The target is the quinol monooxygenase YgiN from Actinomycetes, or possibly one domain of it: MTVDRGQWTLLEAQPGKGDVLAEFLRECHGLAASETGTVAWLALRLSETTFGLLATFQGEPARRVHLAGAIPAGIAHAAGELLAGEPDSRPVDILGAT

The starting binder is an antibody Fv: VH: DVQLQESGPGLVKPSQSLSLTCSVTGYSVTSGYFWNWIRQFPGNKLEWMGYIIFFGFTNYNPSLKNRVSITRDTSKNQFFLKLNSVTAEDTARYYCTRINADSSYWGQGTLVTVSA VL: DIVMTQSQKFMSTSVGDRVSITCKASQNSDFIVAWYQQKPGQSPKLLIYSETLRATGVPDRFTGSGSGTDFTLTINNMKSEDLADYFCQQQSPKRITFGAGTKLELK

Co-folded model of the target and the binder:
């Protein structure tokens, strides 16, 4: 099966909330690891307050399963307390993965 | 192995509140997933009532308006349903469930009858 | 809010038949569709998730198809143990909605 679908999400923490957001994302790791159709789930800290999430999938059905799951729901609920604005999330095609 | 078990009174009088407990073993209600209450009416129609997510946030079925609340006790690994101002139309089998997109676990369900 | 409509409440069938149960969503949006089987006295059991993927332990005679607003559960080579109620379900982060169900009966 080819890993050919992804979801890219940018998160901007409220001032002073970068470390809290980082810990929140570390807590999401265990749940991401248990998602059968999610091949990789990477939480990236780009700066003190800017974070990226990359999730990768084998096909579109697996991506849709992830998007209906508890991690996106948790981020949406946490946004008012932790994020400076709404998450910027978009589908991406994976052009190559190793 | 994940198991869910509903408990609570089987008979509730009209205008009172229905309160149910879901006891969970084999997985922590704080570790992931959606923790839901779903009821099944006579005639087999299923209605999702709401969830509490592993972070502690809730969403409810808008058709239940402000009558429903879902809470939890993480130290006992339990979550709860409260449904206010019940009528005979709330007579149903009530299930607690852990649902993710690719898996679901259901309790056996508990029958709640609303009768005078 | 999304309404899931199963237009046939009952379907008569015979062992060995190919049976198709349909479900229509009231709008096309960001949700996934699942199918559940429920036998008398039992809790609902997940058969198909994300429109086409079989849950663990589900025989390959059960297949899901569809996209957009129109979804189908197909049972190939119907067996007597497949007599049950079948529900479609949509799931999004905000909501879960069930169809009213289709009861599969012997002719």

The site is mostly helical. One stretch presents Phe24, Glu27, Cys28 and Leu31, and another runs from Pro61 and Arg64 through a patch of alanines and glycines to His77. Antibody residues carry H: or L: for the heavy or light chain and are numbered sequentially along each, while target residues have no prefix. All structures and outcomes here come from computation, not experiment.

What happens with tryptophan in place of L:Phe31, whose backbone hydrogen-bonds to Arg64?

Result: Predicted binding is essentially unchanged, and the substitution is not kept. The bond persists, and L:Asp30 adds another backbone bond to Arg64. A main-chain contact probably depends little on which ring is attached.

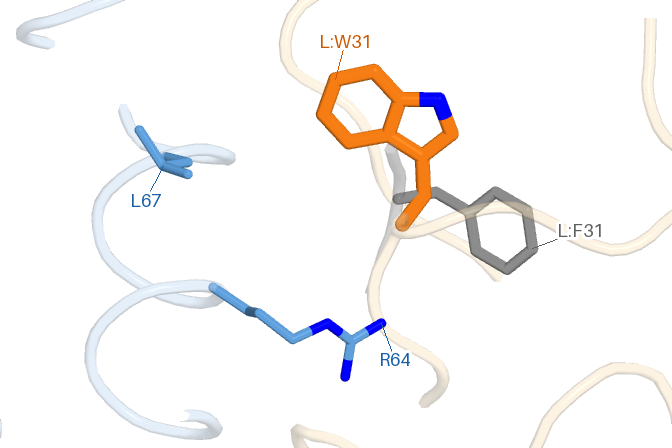
Tryptophan in place of L:Phe31 near Arg64 and Leu67, with the old side chain gray, the new one orange and target residues blue. Only one of the repeated predictions is pictured each time, with dashes for its possible hydrogen bonds; the text follows the consensus of the predictions, so the two can differ.

How does the design fare with leucine in place of H:Phe57, which rests against His77?

Result: The calculation strongly disfavors it, so phenylalanine stays. The complex cannot be placed reliably, leaving the reason uncertain, but a branched side chain may be a poor replacement for a flat ring beside histidine.

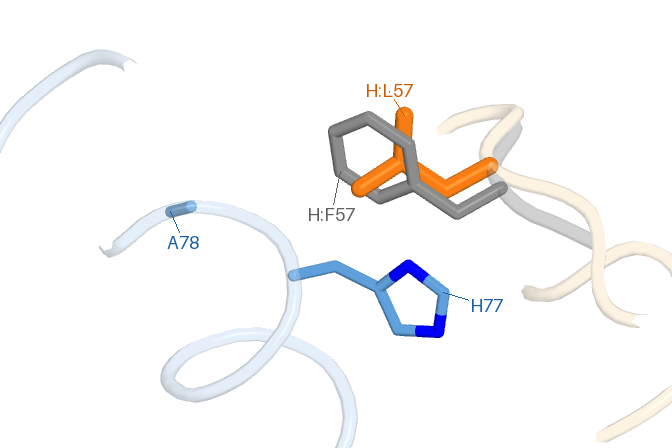
Leucine in place of H:Phe57, with His77 and Ala78.

What about asparagine in place of H:Phe55, a CDR-H2 residue touching Phe24, Cys28 and Gly74?

Result: The modelled interaction gets much stronger, making this the best design so far. Asparagine retains only Phe24, but neighboring H:Phe54 leaves Ala70 and gains Phe24, Glu27 and Cys28. The adjacent rings may have been competing for space, so that removing one lets the other settle between the helices.

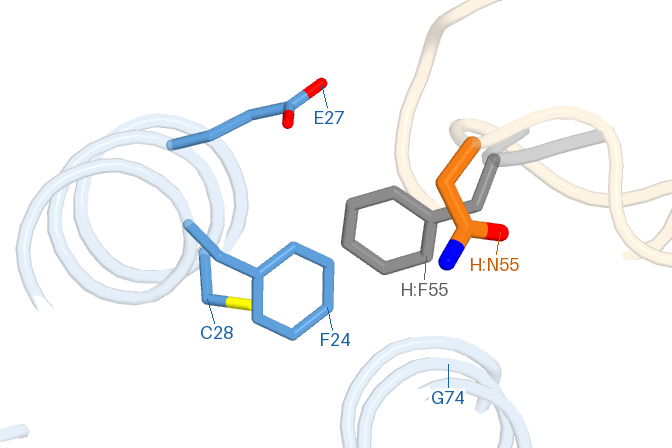
Asparagine in place of H:Phe55, with Phe24, Glu27, Cys28 and Gly74.

What follows from phenylalanine in place of H:Ser31, which only grazes Leu31?

Result: Predicted binding is reduced, and serine is retained. The ring gets no better hold on Leu31. Despite some new contacts elsewhere, H:Phe54 loses Glu27 and L:Tyr49 loses Val65, suggesting that the bulk shifts the antibody.

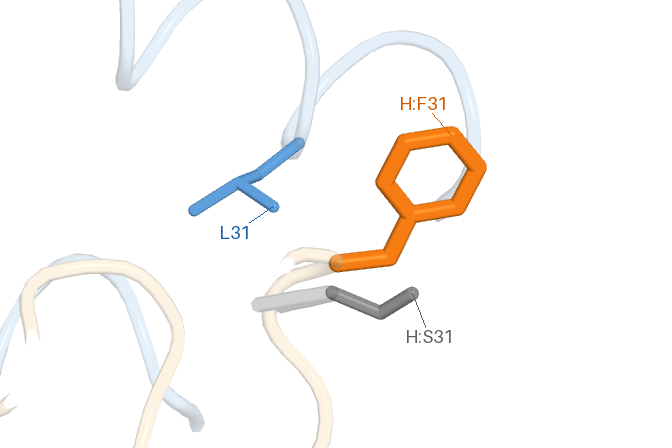
Phenylalanine in place of H:Ser31, with Leu31.

H:Phe54 now lies against Phe24, Glu27, Cys28, Leu31, Ile71 and Gly74, while H:Asn100 just brushes Ala70. What is the effect of leucine in place of H:Phe54 together with arginine in place of H:Asn100?

Result: The pair is computed to be unfavorable and is dropped. Arginine hydrogen-bonds to the backbone of Ser34, but leucine reaches only Phe24 and Leu31. A less well filled groove is a plausible cause, though the two effects cannot be separated.

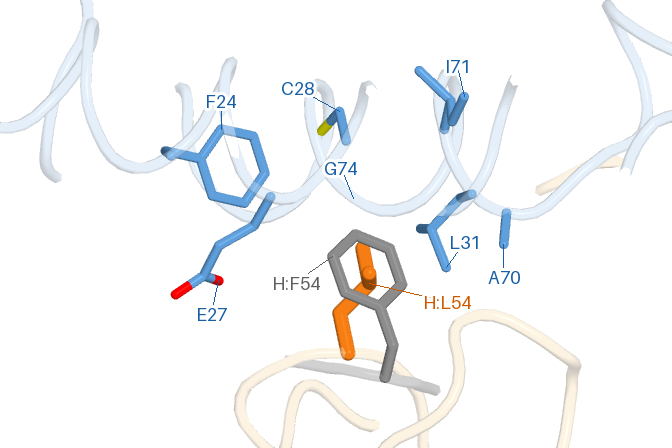
Leucine in place of H:Phe54, with Phe24, Cys28, Leu31 and Ile71 among the residues drawn.

H:Phe34 covers Ala68, Gly69, Ala70 and Ala73, and L:Glu51 forms a salt bridge with Arg64. What comes of histidine in place of H:Phe34 and aspartate in place of L:Glu51?

Result: Predicted binding falls sharply, and neither is kept. No dependable arrangement emerges. A polar ring may suit the nonpolar patch poorly, or the shorter acid may strain the salt bridge.

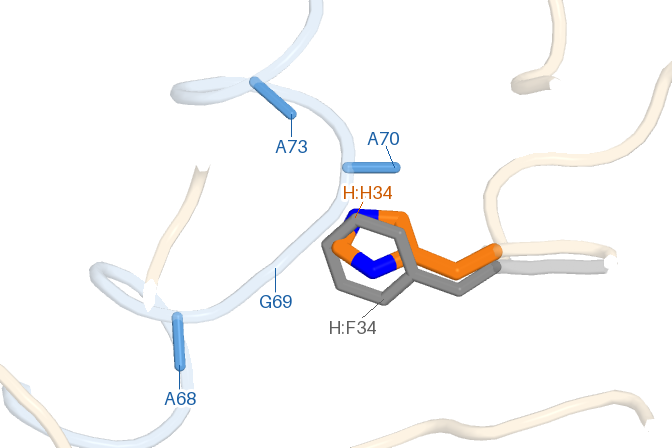
Histidine in place of H:Phe34, with Ala68, Gly69, Ala70 and Ala73.

How about glutamate in place of H:Phe54, the ring in the groove, with methionine in place of L:Tyr49, a framework residue against Val65?

Result: This pair is heavily disfavored by the calculation and is discarded. The model again settles on no trustworthy complex. Burying a negative charge near Glu27 would be costly, although the methionine may contribute too.

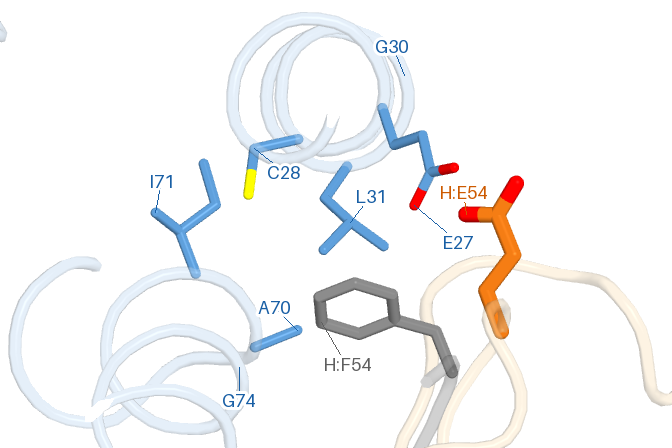
Glutamate in place of H:Phe54, with Glu27, Cys28, Leu31 and Ile71 among the residues drawn.

What does tryptophan in place of H:Phe34, the ring over Ala68, Gly69, Ala70 and Ala73, do on its own?

Result: The modelled interaction gets much weaker, so phenylalanine remains. Tryptophan holds Gly69 and Ala70 but loses Ala68 and Ala73. Such small residues leave the helix backbone close to the surface, where the larger ring probably cannot sit as snugly.

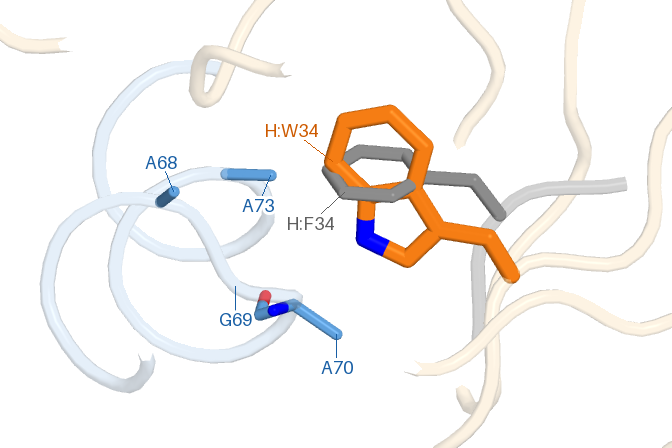
Tryptophan in place of H:Phe34, with Ala68, Gly69, Ala70 and Ala73.

H:Tyr51 makes only glancing contact with Ala73 and His77. What happens with threonine in place of H:Tyr51?

Result: The change is computed to be very unfavorable and is rejected. Threonine has no lasting contact with the target, H:Phe54 loses Gly74, and L:Pro93 moves from Ala68 to Pro72. The tyrosine's own contacts hardly explain so large an effect, so it may support the surrounding loops.

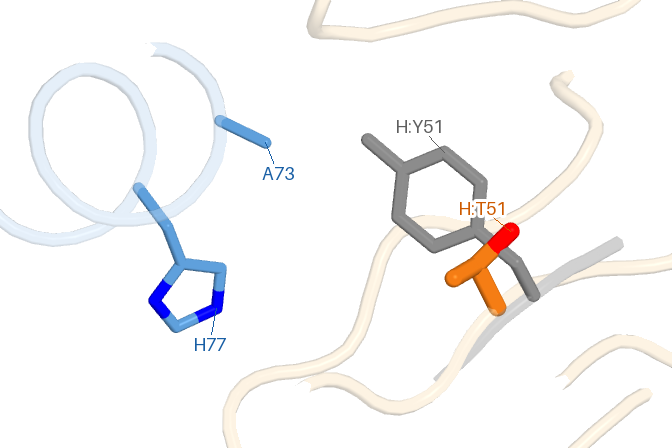
Threonine in place of H:Tyr51, with Ala73 and His77.

H:Asn55 touches Phe24, and H:Phe57 touches His77. How does the design respond to glutamine in place of H:Asn55 and tyrosine in place of H:Phe57?

Result: Predicted binding is improved, and both join the best design so far. Glutamine keeps Phe24, while tyrosine keeps His77 and adds Ala78. H:Phe54 shifts toward Ala70, away from Phe24, Glu27 and Gly74. The longer side chains may cover the helices better, but neither can be credited alone.

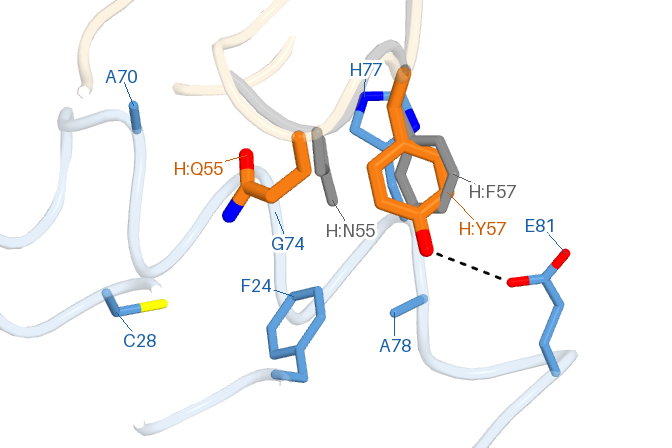
Glutamine in place of H:Asn55 and tyrosine in place of H:Phe57, with Phe24, Gly74, His77 and Ala78 among the residues drawn.

H:Thr58 skims His77, and H:Ala101 meets Val65. What follows from asparagine in place of H:Thr58 and valine in place of H:Ala101?

Result: The modelled interaction is about as strong as before, and the pair is left behind. Both positions keep the same partners, so the extra bulk of valine apparently finds no new surface.

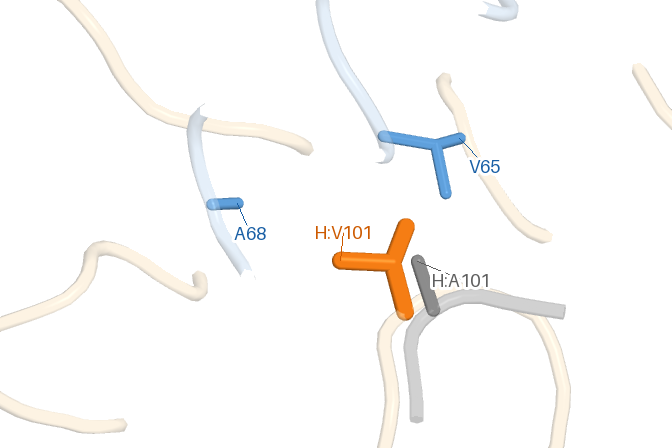
Valine in place of H:Ala101, with Val65 and Ala68.

What about glycine in place of H:Ser31, still at the fringe of Leu31?

Result: The calculation favors it, giving a new best design so far. Glycine is just as marginal a contact, but H:Phe34 gains Ala68, H:Ile53 gains Ala70 and H:Phe54 trades Ala70 for Phe24. H:Tyr33 loses Leu31 and its hydrogen bond to Ser34. Since phenylalanine here was unfavorable, less bulk or more flexibility may help the neighbors settle.

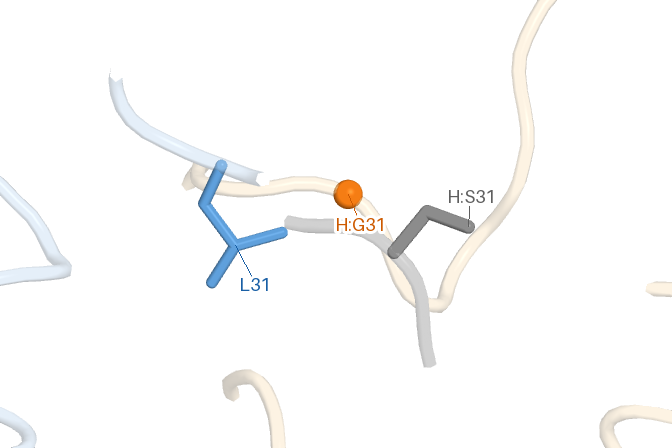
Glycine in place of H:Ser31, with Leu31.

H:Phe54 fills its groove, and H:Tyr57 now spans Phe24, Gly74, His77 and Ala78. What is the effect of leucine in place of H:Phe54 and histidine in place of H:Tyr57?

Result: Predicted binding is greatly reduced, so both original rings stay. Leucine touches only Leu31 and histidine only His77. Together the smaller side chains probably leave too much nonpolar surface uncovered.

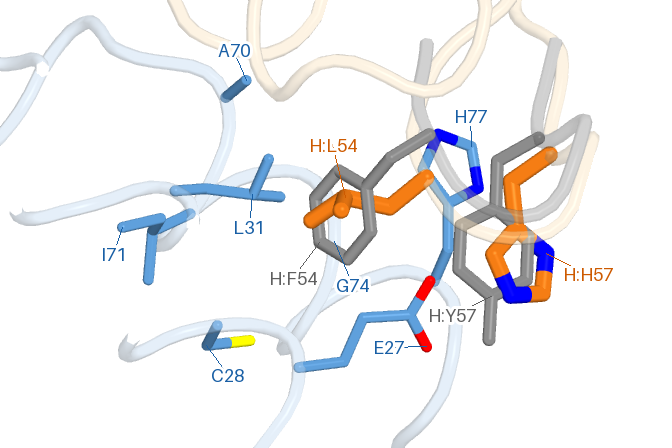
Leucine in place of H:Phe54 and histidine in place of H:Tyr57, with Cys28, Leu31, Gly74 and His77 among the residues drawn.

What comes of tryptophan in place of H:Phe54, in the same groove, plus serine in place of L:Phe31, whose backbone binds Arg64?

Result: The modelled interaction weakens greatly, and the pair is set aside. Serine preserves the backbone bond. Tryptophan keeps Glu27, Cys28 and Leu31 but misses Phe24, Ile71 and Gly74, and H:Ile53 lifts off Ala70 and Ala73. The ring may be too large, though a cost from serine is not excluded.

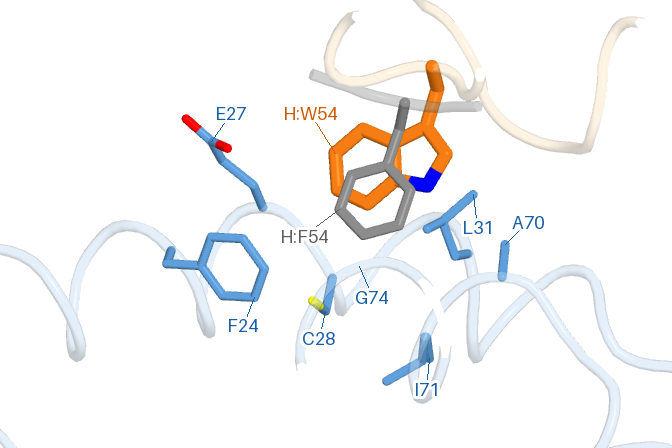
Tryptophan in place of H:Phe54, with Phe24, Glu27, Cys28 and Leu31 among the residues drawn.

H:Tyr33 now only brushes Ser34 and Ala70, and H:Asn59 grazes His77. How does the design fare with glycine in place of H:Tyr33 and serine in place of H:Asn59?

Result: The pair is computed to be favorable and enters the best design so far. Both positions remain peripheral. H:Asp102 gains a hydrogen bond to Thr36 and L:Ser50 one to the backbone of Pro61, while H:Phe54 loses Ile71 and H:Ala101 loses Val65. Trimming the rim may allow a better overall fit, with each substitution's share unknown.

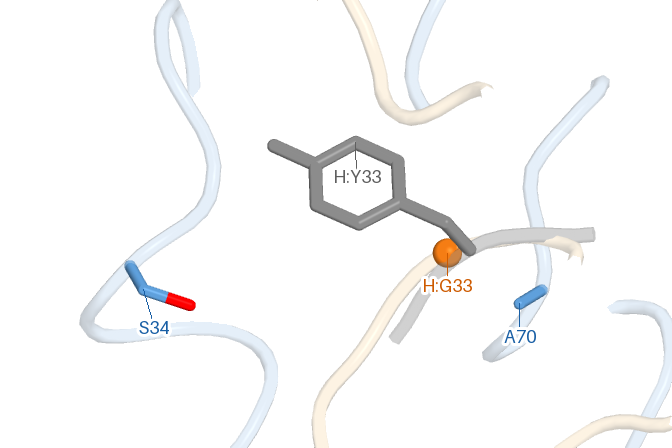
Glycine in place of H:Tyr33, with Ser34 and Ala70.

L:Ile32 lies against Arg64, Val65 and Ala68, and L:Glu51 pairs with Arg64. What happens with valine in place of L:Ile32 and aspartate in place of L:Glu51?

Result: Predicted binding shows no clear change, and neither is adopted. Valine keeps the same partners and aspartate keeps the salt bridge. This suggests that histidine at H:34 was the greater problem when it accompanied aspartate earlier.

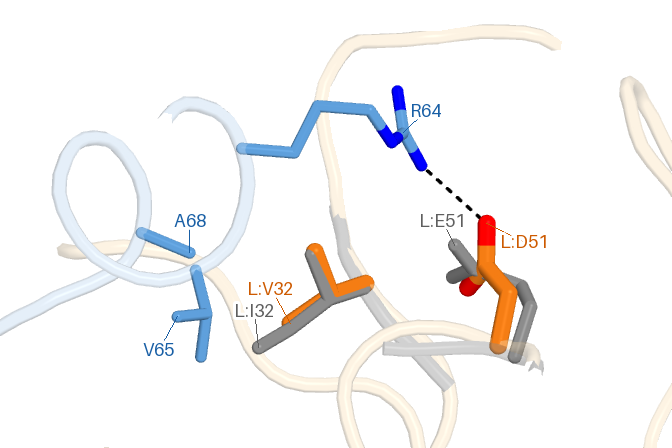
Valine in place of L:Ile32 and aspartate in place of L:Glu51, with Arg64, Val65 and Ala68.

The best design overall carries H:Gly31, H:Gly33, H:Gln55, H:Tyr57 and H:Ser59, with the light chain unaltered. Its interface is modelled with confidence, and its predicted binding is far better than at the start.

Its sequence is: VH: DVQLQESGPGLVKPSQSLSLTCSVTGYSVTGGGFWNWIRQFPGNKLEWMGYIIFQGYTSYNPSLKNRVSITRDTSKNQFFLKLNSVTAEDTARYYCTRINADSSYWGQGTLVTVSA VL: DIVMTQSQKFMSTSVGDRVSITCKASQNSDFIVAWYQQKPGQSPKLLIYSETLRATGVPDRFTGSGSGTDFTLTINNMKSEDLADYFCQQQSPKRITFGAGTKLELK

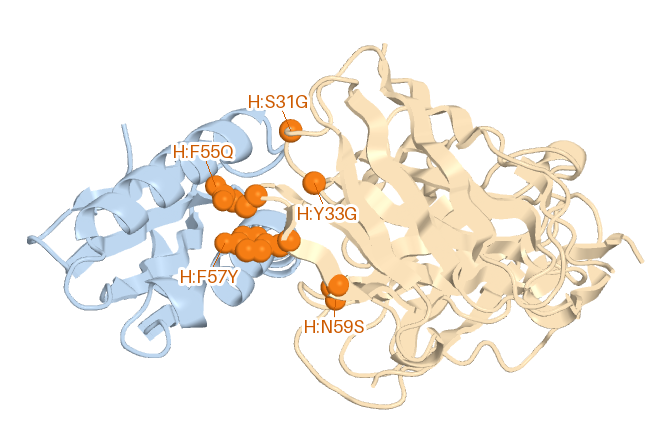
The whole final complex, with the target pale blue, the binder pale orange and side chains that differ from the start as orange spheres.

For this target, the predictions favor a few well-fitted rings. Phenylalanine suits H:54, in the groove of Phe24, Glu27, Cys28, Leu31 and Gly74, and also H:34, which shares the alanine-rich patch with H:Ile53. Tyrosine suits H:57, over His77 and Ala78, and H:51, where it ends up hydrogen-bonded to His77. At H:55 they favor an amide, with glutamine touching Phe24 and hydrogen-bonding to Glu27. Glycine is preferred at H:31, and small residues at H:33 and H:59 are favored as a pair.

The light chain appears more tolerant, with an acid at L:51 for Arg64 and a branched nonpolar residue at L:32 for Val65 and Ala68. The predictions argue against bulk at H:31, a second ring at H:55, tryptophan at H:34, and losing the ring at H:51 or H:57. Every replacement of H:Phe54 was also disfavored, though always alongside another substitution.